Sequence changes in a nanobody against an archaeal ribosomal protein L22

The target is the 60S ribosomal protein L22 from Candidatus Lokiarchaeota archaeon, possibly a single domain of it: MSETKTITINIKASGTTSKWKDEYTNDLMRSISEMLPHVDVNRKGNELELTAPANFSNRTIKLRIKKFLHQKGLKDKFRPVSYRADDKIGYMVIEKKIIELSYY
The starting binder is a nanobody, numbered here sequentially from its first residue: QVQLQESGGGLVQPGGSLRLSCAASGSTRPFLLMGWYRQDPGKGRELVALIDLYGDPDYAGSVKGRFTISRDNAKNTVYLEMSSLKPEDTAVYYCNAILEISEDEVEAFWGQGTQVTVSS

Co-folded model of the target and the binder:
């Protein structure tokens, strides 16, 4: 029996701006499905639930998210960060802040 | 350890109002995001409202105009003012808080849930 794992991409966990259109989530889901054929993707509200082989590199997901953001012209507005919650692991797409002194 | 304590749920008539509160403890830093999700039995949790560190809210379409989220960063507490409640708002409401562990990592915490029932 092939072992699988679940990776979560959490969207809309950042701020109140309307810069992330709902259609972008569906576009991201399509991008993952097309470019990563061993990964099944289901949308559950503000999350994408990815089912992948247990030996699949999670970093590949992060890189796909970054490439998607670049292709949509969103890389200056959003970034993926590592995400964990209870038994979920994966990435959260959060809004970049223009200036935050605690980060410099 | 981070702990979230929810309060304010209960039974209310359609058209009524409730105020949910969630106090977070165990962190000396404000949370990046706080919010509320809700869940019907047998279904996944759905987003209701979020509020960021700067006080900017975001709402699910089904509650926009009826619910108001706010936070008190000094108390690490998030509030949900619910008005014009409908039977379809019946659910267990979960508090959610997102802590920034580092520039590239966040951790999410959940409360135990509080029941909101809208019924005549």
All structures and outcomes described here were computed, and none was measured.

The first variant carried A108F, late in the binder's CDR3. A108 packed on the target's Y83 and shared backbone hydrogen bonds with the target's R84. The variant was expected to be a far weaker binder, so the starting design remained the template. No trustworthy pose came out of the modelling, so the new contacts are unknown. The likely reason is size: phenylalanine is much bulkier than the alanine that fitted there.

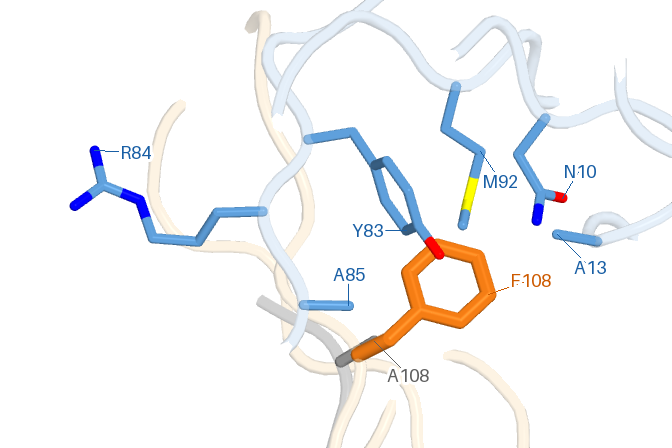
A108F laid onto the starting design's pose, with the old side chain gray, the new one orange and target residues including Y83, R84 and M92 blue. Here and below, any dashes link polar atoms that lie close in one sampled model; the description keeps to bonds found in a majority of the models.

The next variant joined two CDR3 changes, D104Y/E107S. D104 formed a salt bridge with the target's R79 and a backbone hydrogen bond with its S82, while E107 lay against the target's R84. The modelled interface deteriorated, and the template stayed as it was. The binding pose could not be predicted with confidence. Both changes removed a negative charge facing a target arginine, which probably hurt, though the pair cannot be split.

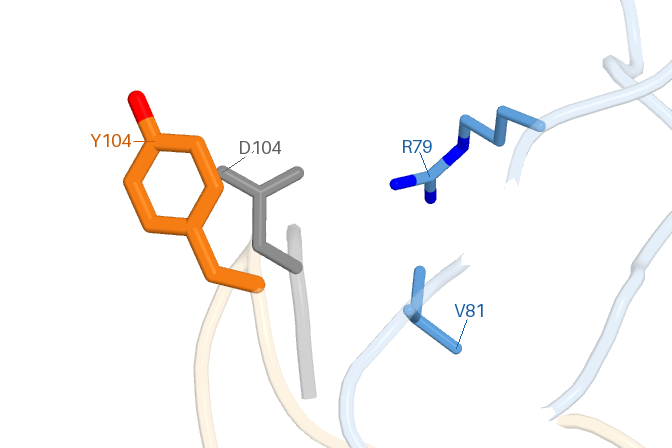
The D104Y change beside the target's R79 and V81.

E100D/E107P also altered CDR3. E100 hydrogen-bonded to the target's Y103 and packed against it; E107 again lay against R84. This variant was expected to be a far weaker binder and was set aside. The model gave no dependable placement. Aspartate keeps the charge of E100 but is shorter, and proline removes the charge of E107, so either could have contributed.

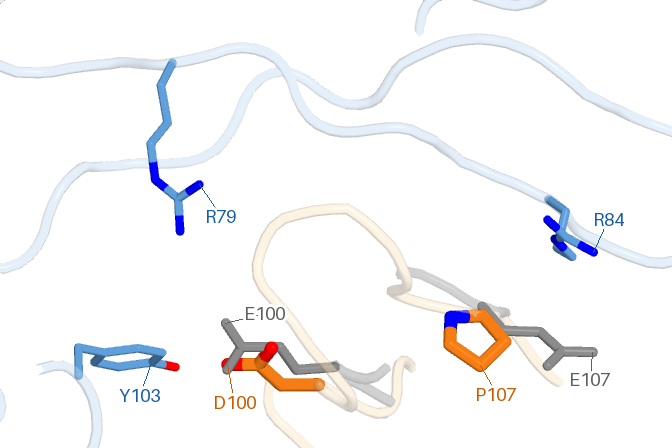
E100D and E107P laid onto the starting design's pose, near the target's R79, R84 and Y103.

P57W/I98F paired a CDR2 change with one in CDR3. P57 had no steady contact with the target, whereas the binder's I98 packed on the target's M92. The variant was predicted to bind less well, and the template was kept. Its pose was too uncertain to read contacts from. Both new side chains are large and aromatic, and the added bulk may have been poorly accommodated at one position or both.

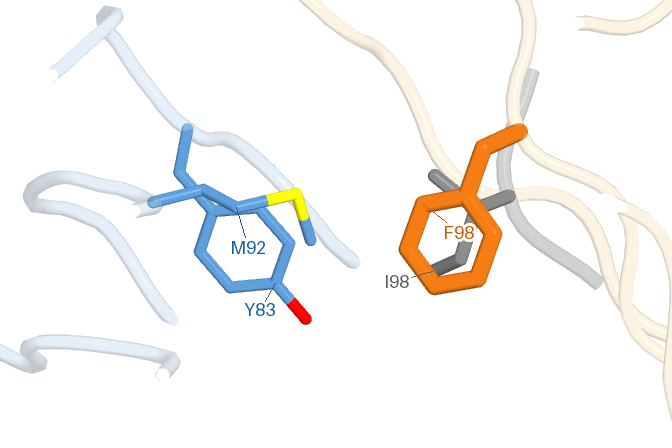
The binder's I98F change beside the target's Y83 and M92.

D52E/A108P came next. D52, in CDR2, only grazed the target's K97; A108 had the packing on Y83 and the backbone bonding with R84 already described. The modelled interface deteriorated badly, leaving the template in place. Again no pose could be relied on. Proline has no backbone hydrogen to offer, so it may have disturbed the pairing with R84, but D52E was changed at the same time and its share is unknown.

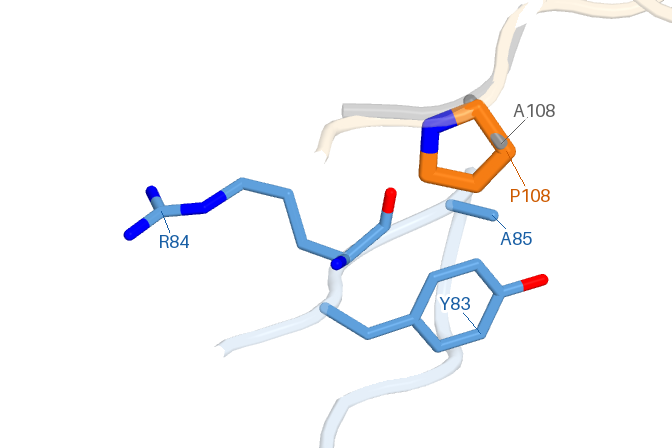
A108P laid onto the starting design's pose, near the target's Y83, R84 and A85.

In I98M/D104N, both changes were in CDR3. The binder's I98 packed on the target's M92, and D104 held the salt bridge to R79 along with the backbone bond to S82. A far weaker binder was expected, and the template did not change. The modelling left the new contacts unresolved. Asparagine is close to aspartate in size but uncharged, so loss of the attraction to R79 is a plausible cause; the methionine may also have mattered.

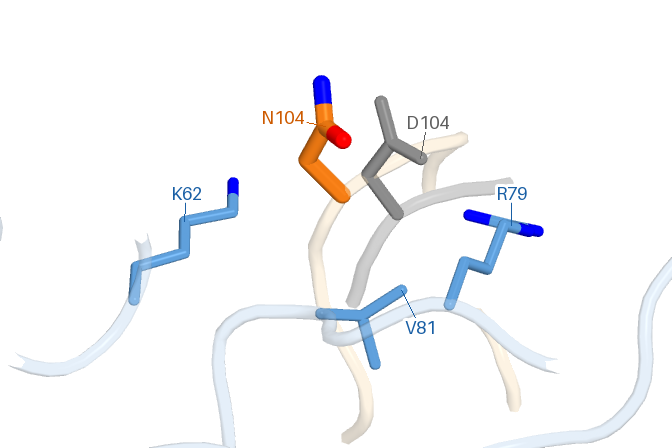
The D104N change near the target's K62, R79 and V81.

L50D/E107D changed one residue in CDR2 and one in CDR3. L50 packed on the target's K12, and E107 on its R84. The variant was expected to be a far weaker binder and was not carried forward. No firm pose emerged. Aspartate at 50 would carry a charge opposite to that of K12, yet this evidently did not rescue the pair; giving up leucine's greasy surface may have cost more.

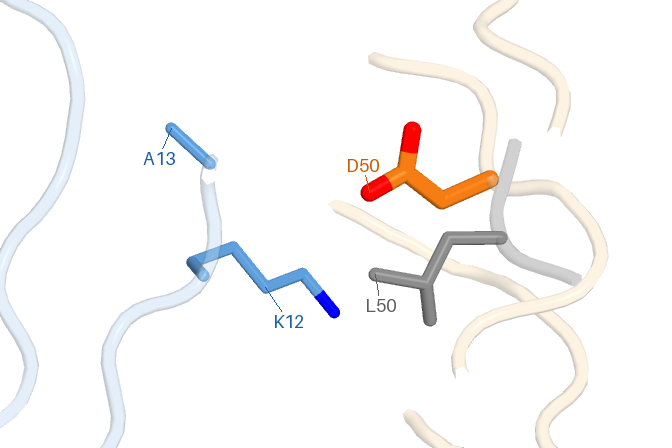
The L50D change beside the target's K12 and A13.

L33F/E103N combined a CDR1 change with a CDR3 change. L33 had no steady contact with the target, and E103 touched R79 only through a backbone hydrogen bond. The modelled interface deteriorated, so the template was retained. With no reliable pose to inspect, the cause stays open; the larger ring at 33 is one candidate.

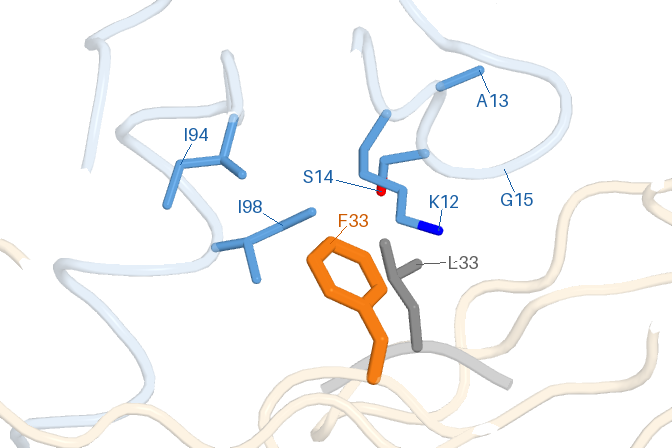
The L33F change near target residues K12, A13, S14, G15, I94 and I98.

L33N/D58W altered CDR1 and CDR2. L33 still had no steady partner, and D58 only brushed the target's T16. Predicted binding was essentially unchanged, and the template was kept. This time the pose was clear: the N33 side chain hydrogen-bonded to the backbone of the target's A13, while W58 made only slight contact with G15. The polar side chain at 33 found a partner, but the new bond brought no predicted net gain.

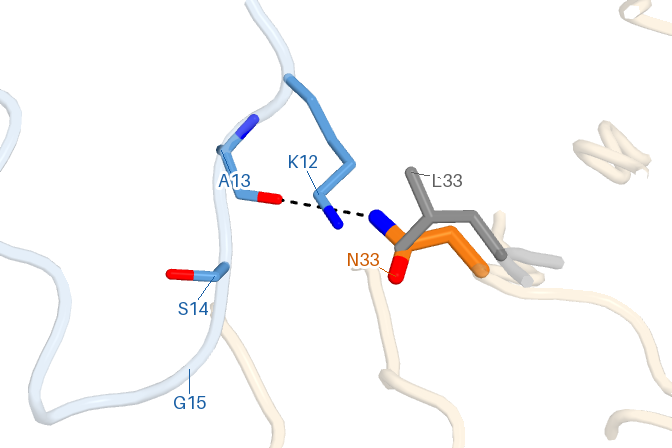
The L33N change near the target's K12, A13, S14 and G15.

D56E/I98F joined a CDR2 change to one in CDR3. D56 had no steady contact, and the binder's I98 packed on the target's M92. The variant was expected to be a weaker binder, and the template stood. Its contacts could not be assigned confidently. As D56E keeps the charge and adds only a little length, the bulkier phenylalanine is the likelier problem, though the pair does not prove it.

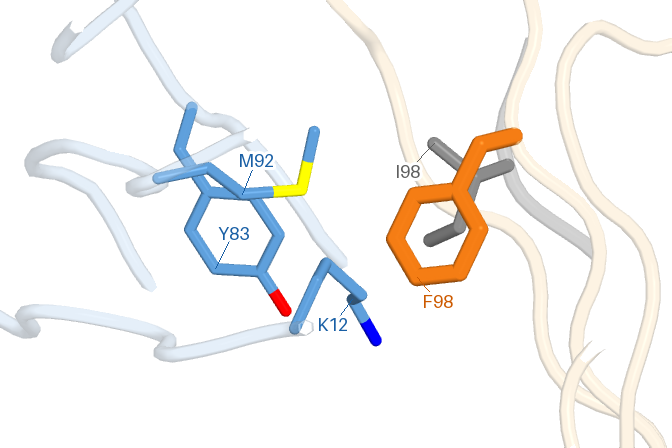
The binder's I98F change with the target's K12, Y83 and M92.

P57S/D104W also spanned CDR2 and CDR3. P57 touched nothing steadily; D104 made its salt bridge with R79 and its backbone bond with S82. The modelled interface deteriorated, and the variant was dropped. The predicted pose was not dependable. Tryptophan is bulky and uncharged, so it could not replace the salt bridge, which probably weighed on the result.

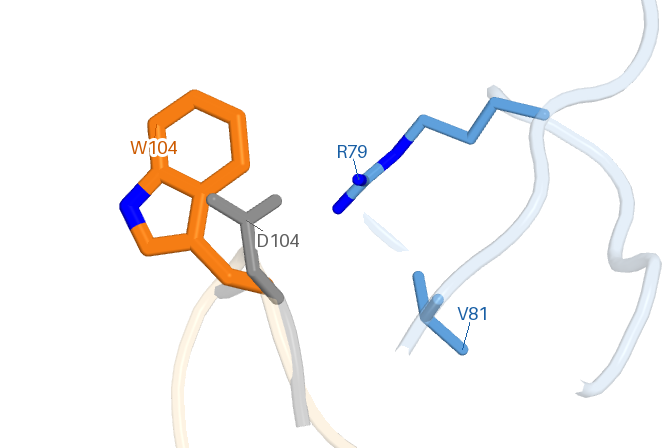
The D104W change beside the target's R79 and V81.

L33M/D58K returned to CDR1 and CDR2. L33 lacked a steady contact, and D58 only skimmed T16. The variant was expected to be a weaker binder, so the template was unchanged. No confident contacts were available to explain this. Lysine reverses the charge at 58, which may be unwelcome with the target's K12 in the same region, but L33M cannot be excluded.

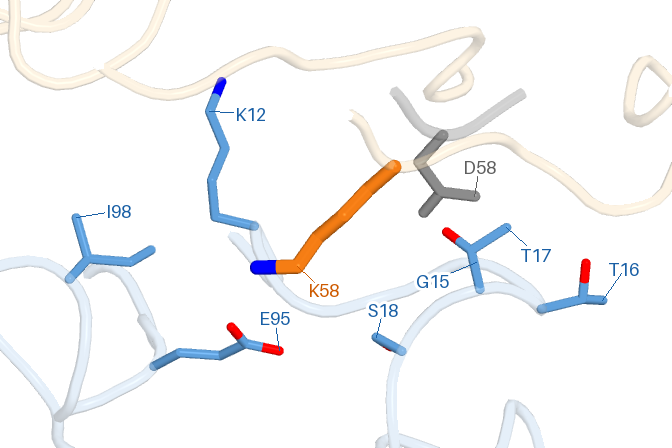
The D58K change near target residues including K12, G15, T16, T17 and E95.

I98P was a single change in CDR3. The binder's I98 packed on the target's M92. The modelled interface deteriorated badly, and isoleucine was kept. No credible pose was found, but here the outcome belongs to one substitution. Proline is smaller than isoleucine and restricts the backbone, so it probably suited neither the packing nor the loop.

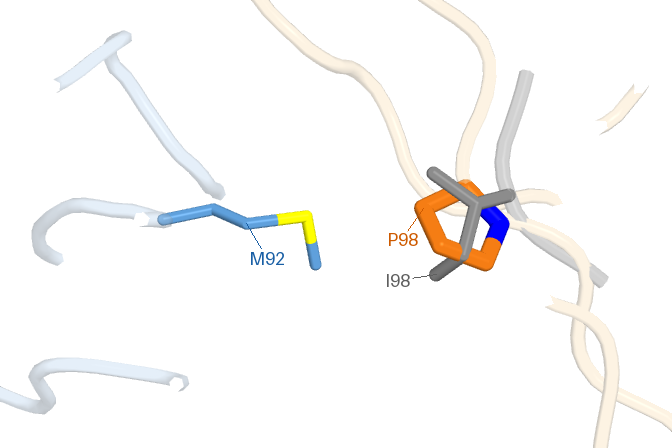
The binder's I98P change beside the target's M92.

E103R was also a single change, again in CDR3. E103 used its backbone to hydrogen-bond with the target's R79, and its side chain had no listed partner. This variant was expected to be a far stronger binder and became the new template. The backbone bond to R79 remained, and R103 also packed on the target's Y103. A long arginine side chain can lie favorably against an aromatic ring, which may explain part of the gain.

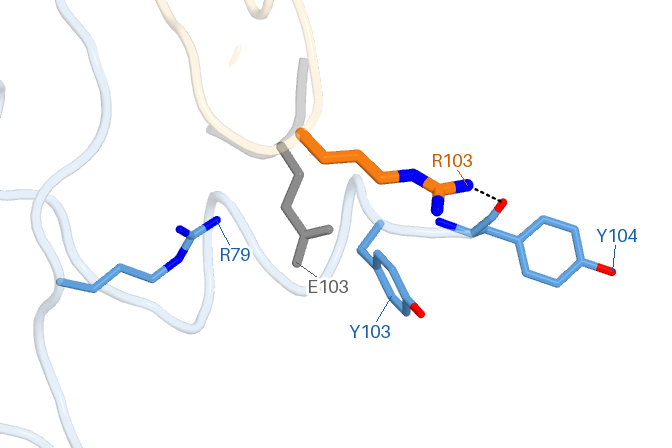
The E103R change near the target's R79, Y103 and Y104.

G55R/E100Q was built on that template. G55, in CDR2, had no steady contact, while E100 now packed on the target's I99 and hydrogen-bonded to its S102. The modelled interface improved, and both changes were carried forward. Yet Q100 kept the same contacts, R55 gained no steady one, and a salt bridge between D56 and the target's K97 was lost. The contacts therefore do not explain the improvement.

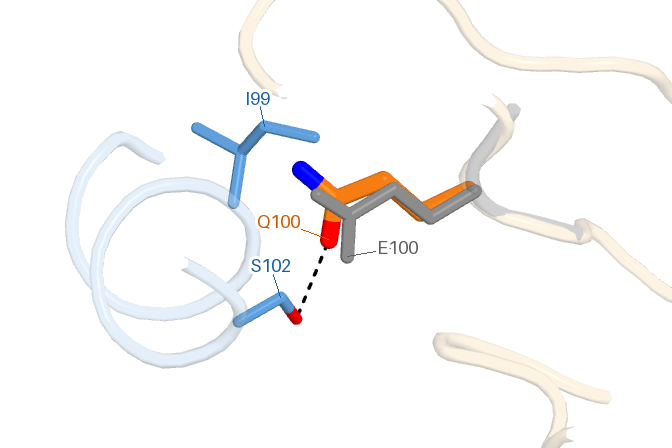
The E100Q change beside the target's I99 and S102.

Y54G/I101L changed CDR2 and CDR3. Y54 packed on the target's L101, and the binder's I101 only grazed R84. Predicted binding held level, so the template was not replaced. G54 lost its contact, L101 in the binder still merely grazed R84, and the salt bridge between E105 and R84 disappeared. Glycine has no side chain to pack with, but that loss carried no visible net penalty in this pair.

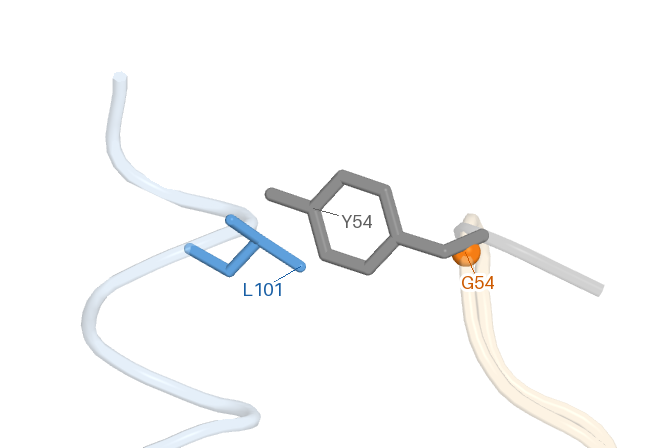
The Y54G change beside the target's L101.

L33I/I98V altered CDR1 and CDR3. In the current template, L33 packed on the target's K12 and I94, and the binder's I98 on K12 and M92. The variant was expected to be a stronger binder and became the template. I33 kept its contacts and added the target's I98; V98 kept M92 but let go of K12. Nearby, D58 exchanged packing on T16 for a hydrogen bond to the backbone of S14, and L47 moved from T16 to S14. Less favorably, D52 now sat close to the like-charged E95. Compact, branched greasy side chains may suit these positions, though the two changes were not separated.

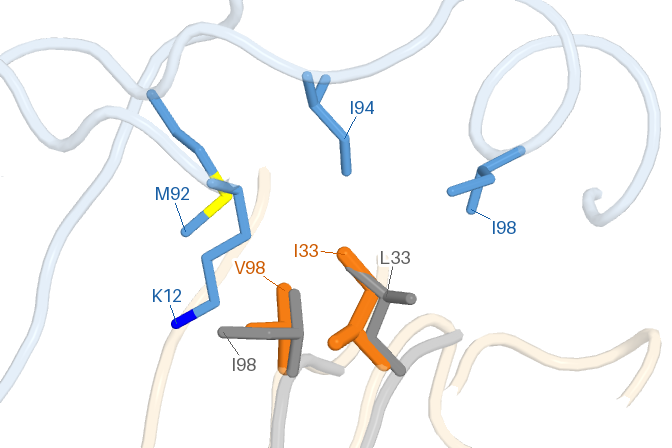
L33I and the binder's I98V near the target's K12, M92, I94 and I98.

L32K/D52A touched CDR1 and CDR2. L32 packed on the target's I98; D52 packed there too, while lying near E95. The predicted strength was about the same, and the template was retained. K32 only grazed the target's I98, whereas A52 still packed on it. R55 gained a salt bridge with E95, and D58 shifted its contacts from S14 to G15 and the backbone of T16. Removing a like charge near E95 may have offset the poorer packing of K32.

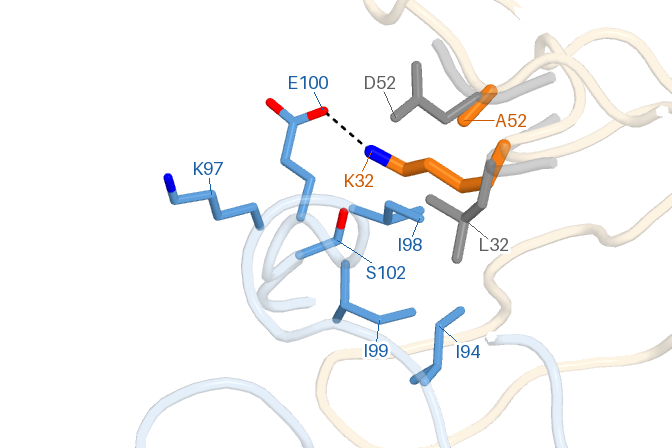
L32K and D52A near target residues including I94, K97, I98 and I99.

The best design overall was therefore the template carrying L33I, G55R, I98V, E100Q and E103R, expected to be a far stronger binder than the starting nanobody: QVQLQESGGGLVQPGGSLRLSCAASGSTRPFLIMGWYRQDPGKGRELVALIDLYRDPDYAGSVKGRFTISRDNAKNTVYLEMSSLKPEDTAVYYCNAVLQISRDEVEAFWGQGTQVTVSS

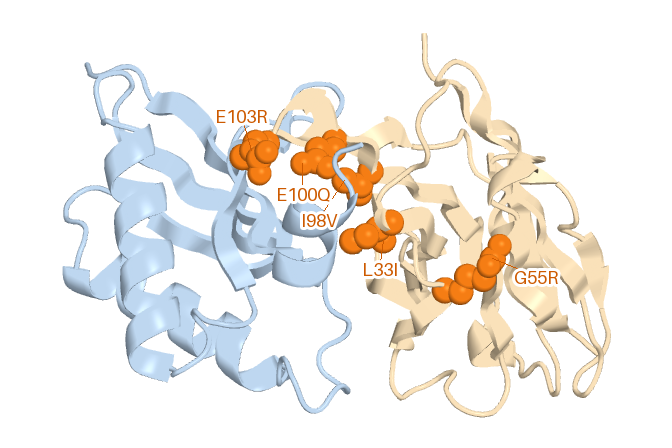
The whole final complex, with the target pale blue, the binder pale orange and the side chains that differ from the start shown as orange spheres.

For this target, the predictions favor a CDR3 that runs along the strand residues R79 to R84 and keeps its negative charges there. D104 pairs with R79, and E105 and E107 with R84. Every replacement tried at 104 or 107 fared worse, even the charge-preserving E107D, although always alongside another change. V106 packs on V81, Y83 and M92 and was never varied, so its importance is only inferred. Position 108 should stay small: phenylalanine alone was heavily penalized, and proline did badly in a pair.

At 98, a modest, branched greasy side chain facing M92 is favored. Proline alone was strongly disfavored, and phenylalanine and methionine appeared only in losing pairs. Position 33 accepts isoleucine against K12, I94 and the target's I98; asparagine was neutral in its pair, while phenylalanine and methionine came with losses. Leucine at 50 is worth keeping beside K12, since aspartate there accompanied a large predicted loss.

The clearest single gain was arginine at 103, beside Y103. At 100, glutamine is a reasonable choice near I99 and S102, though its benefit was never separated from that of G55R. Positions 32, 52 and 54 look more forgiving, on the evidence of paired changes only. What to avoid is bulk at 108, proline at 98 and, more tentatively, the loss of acidic side chains facing the target's arginines.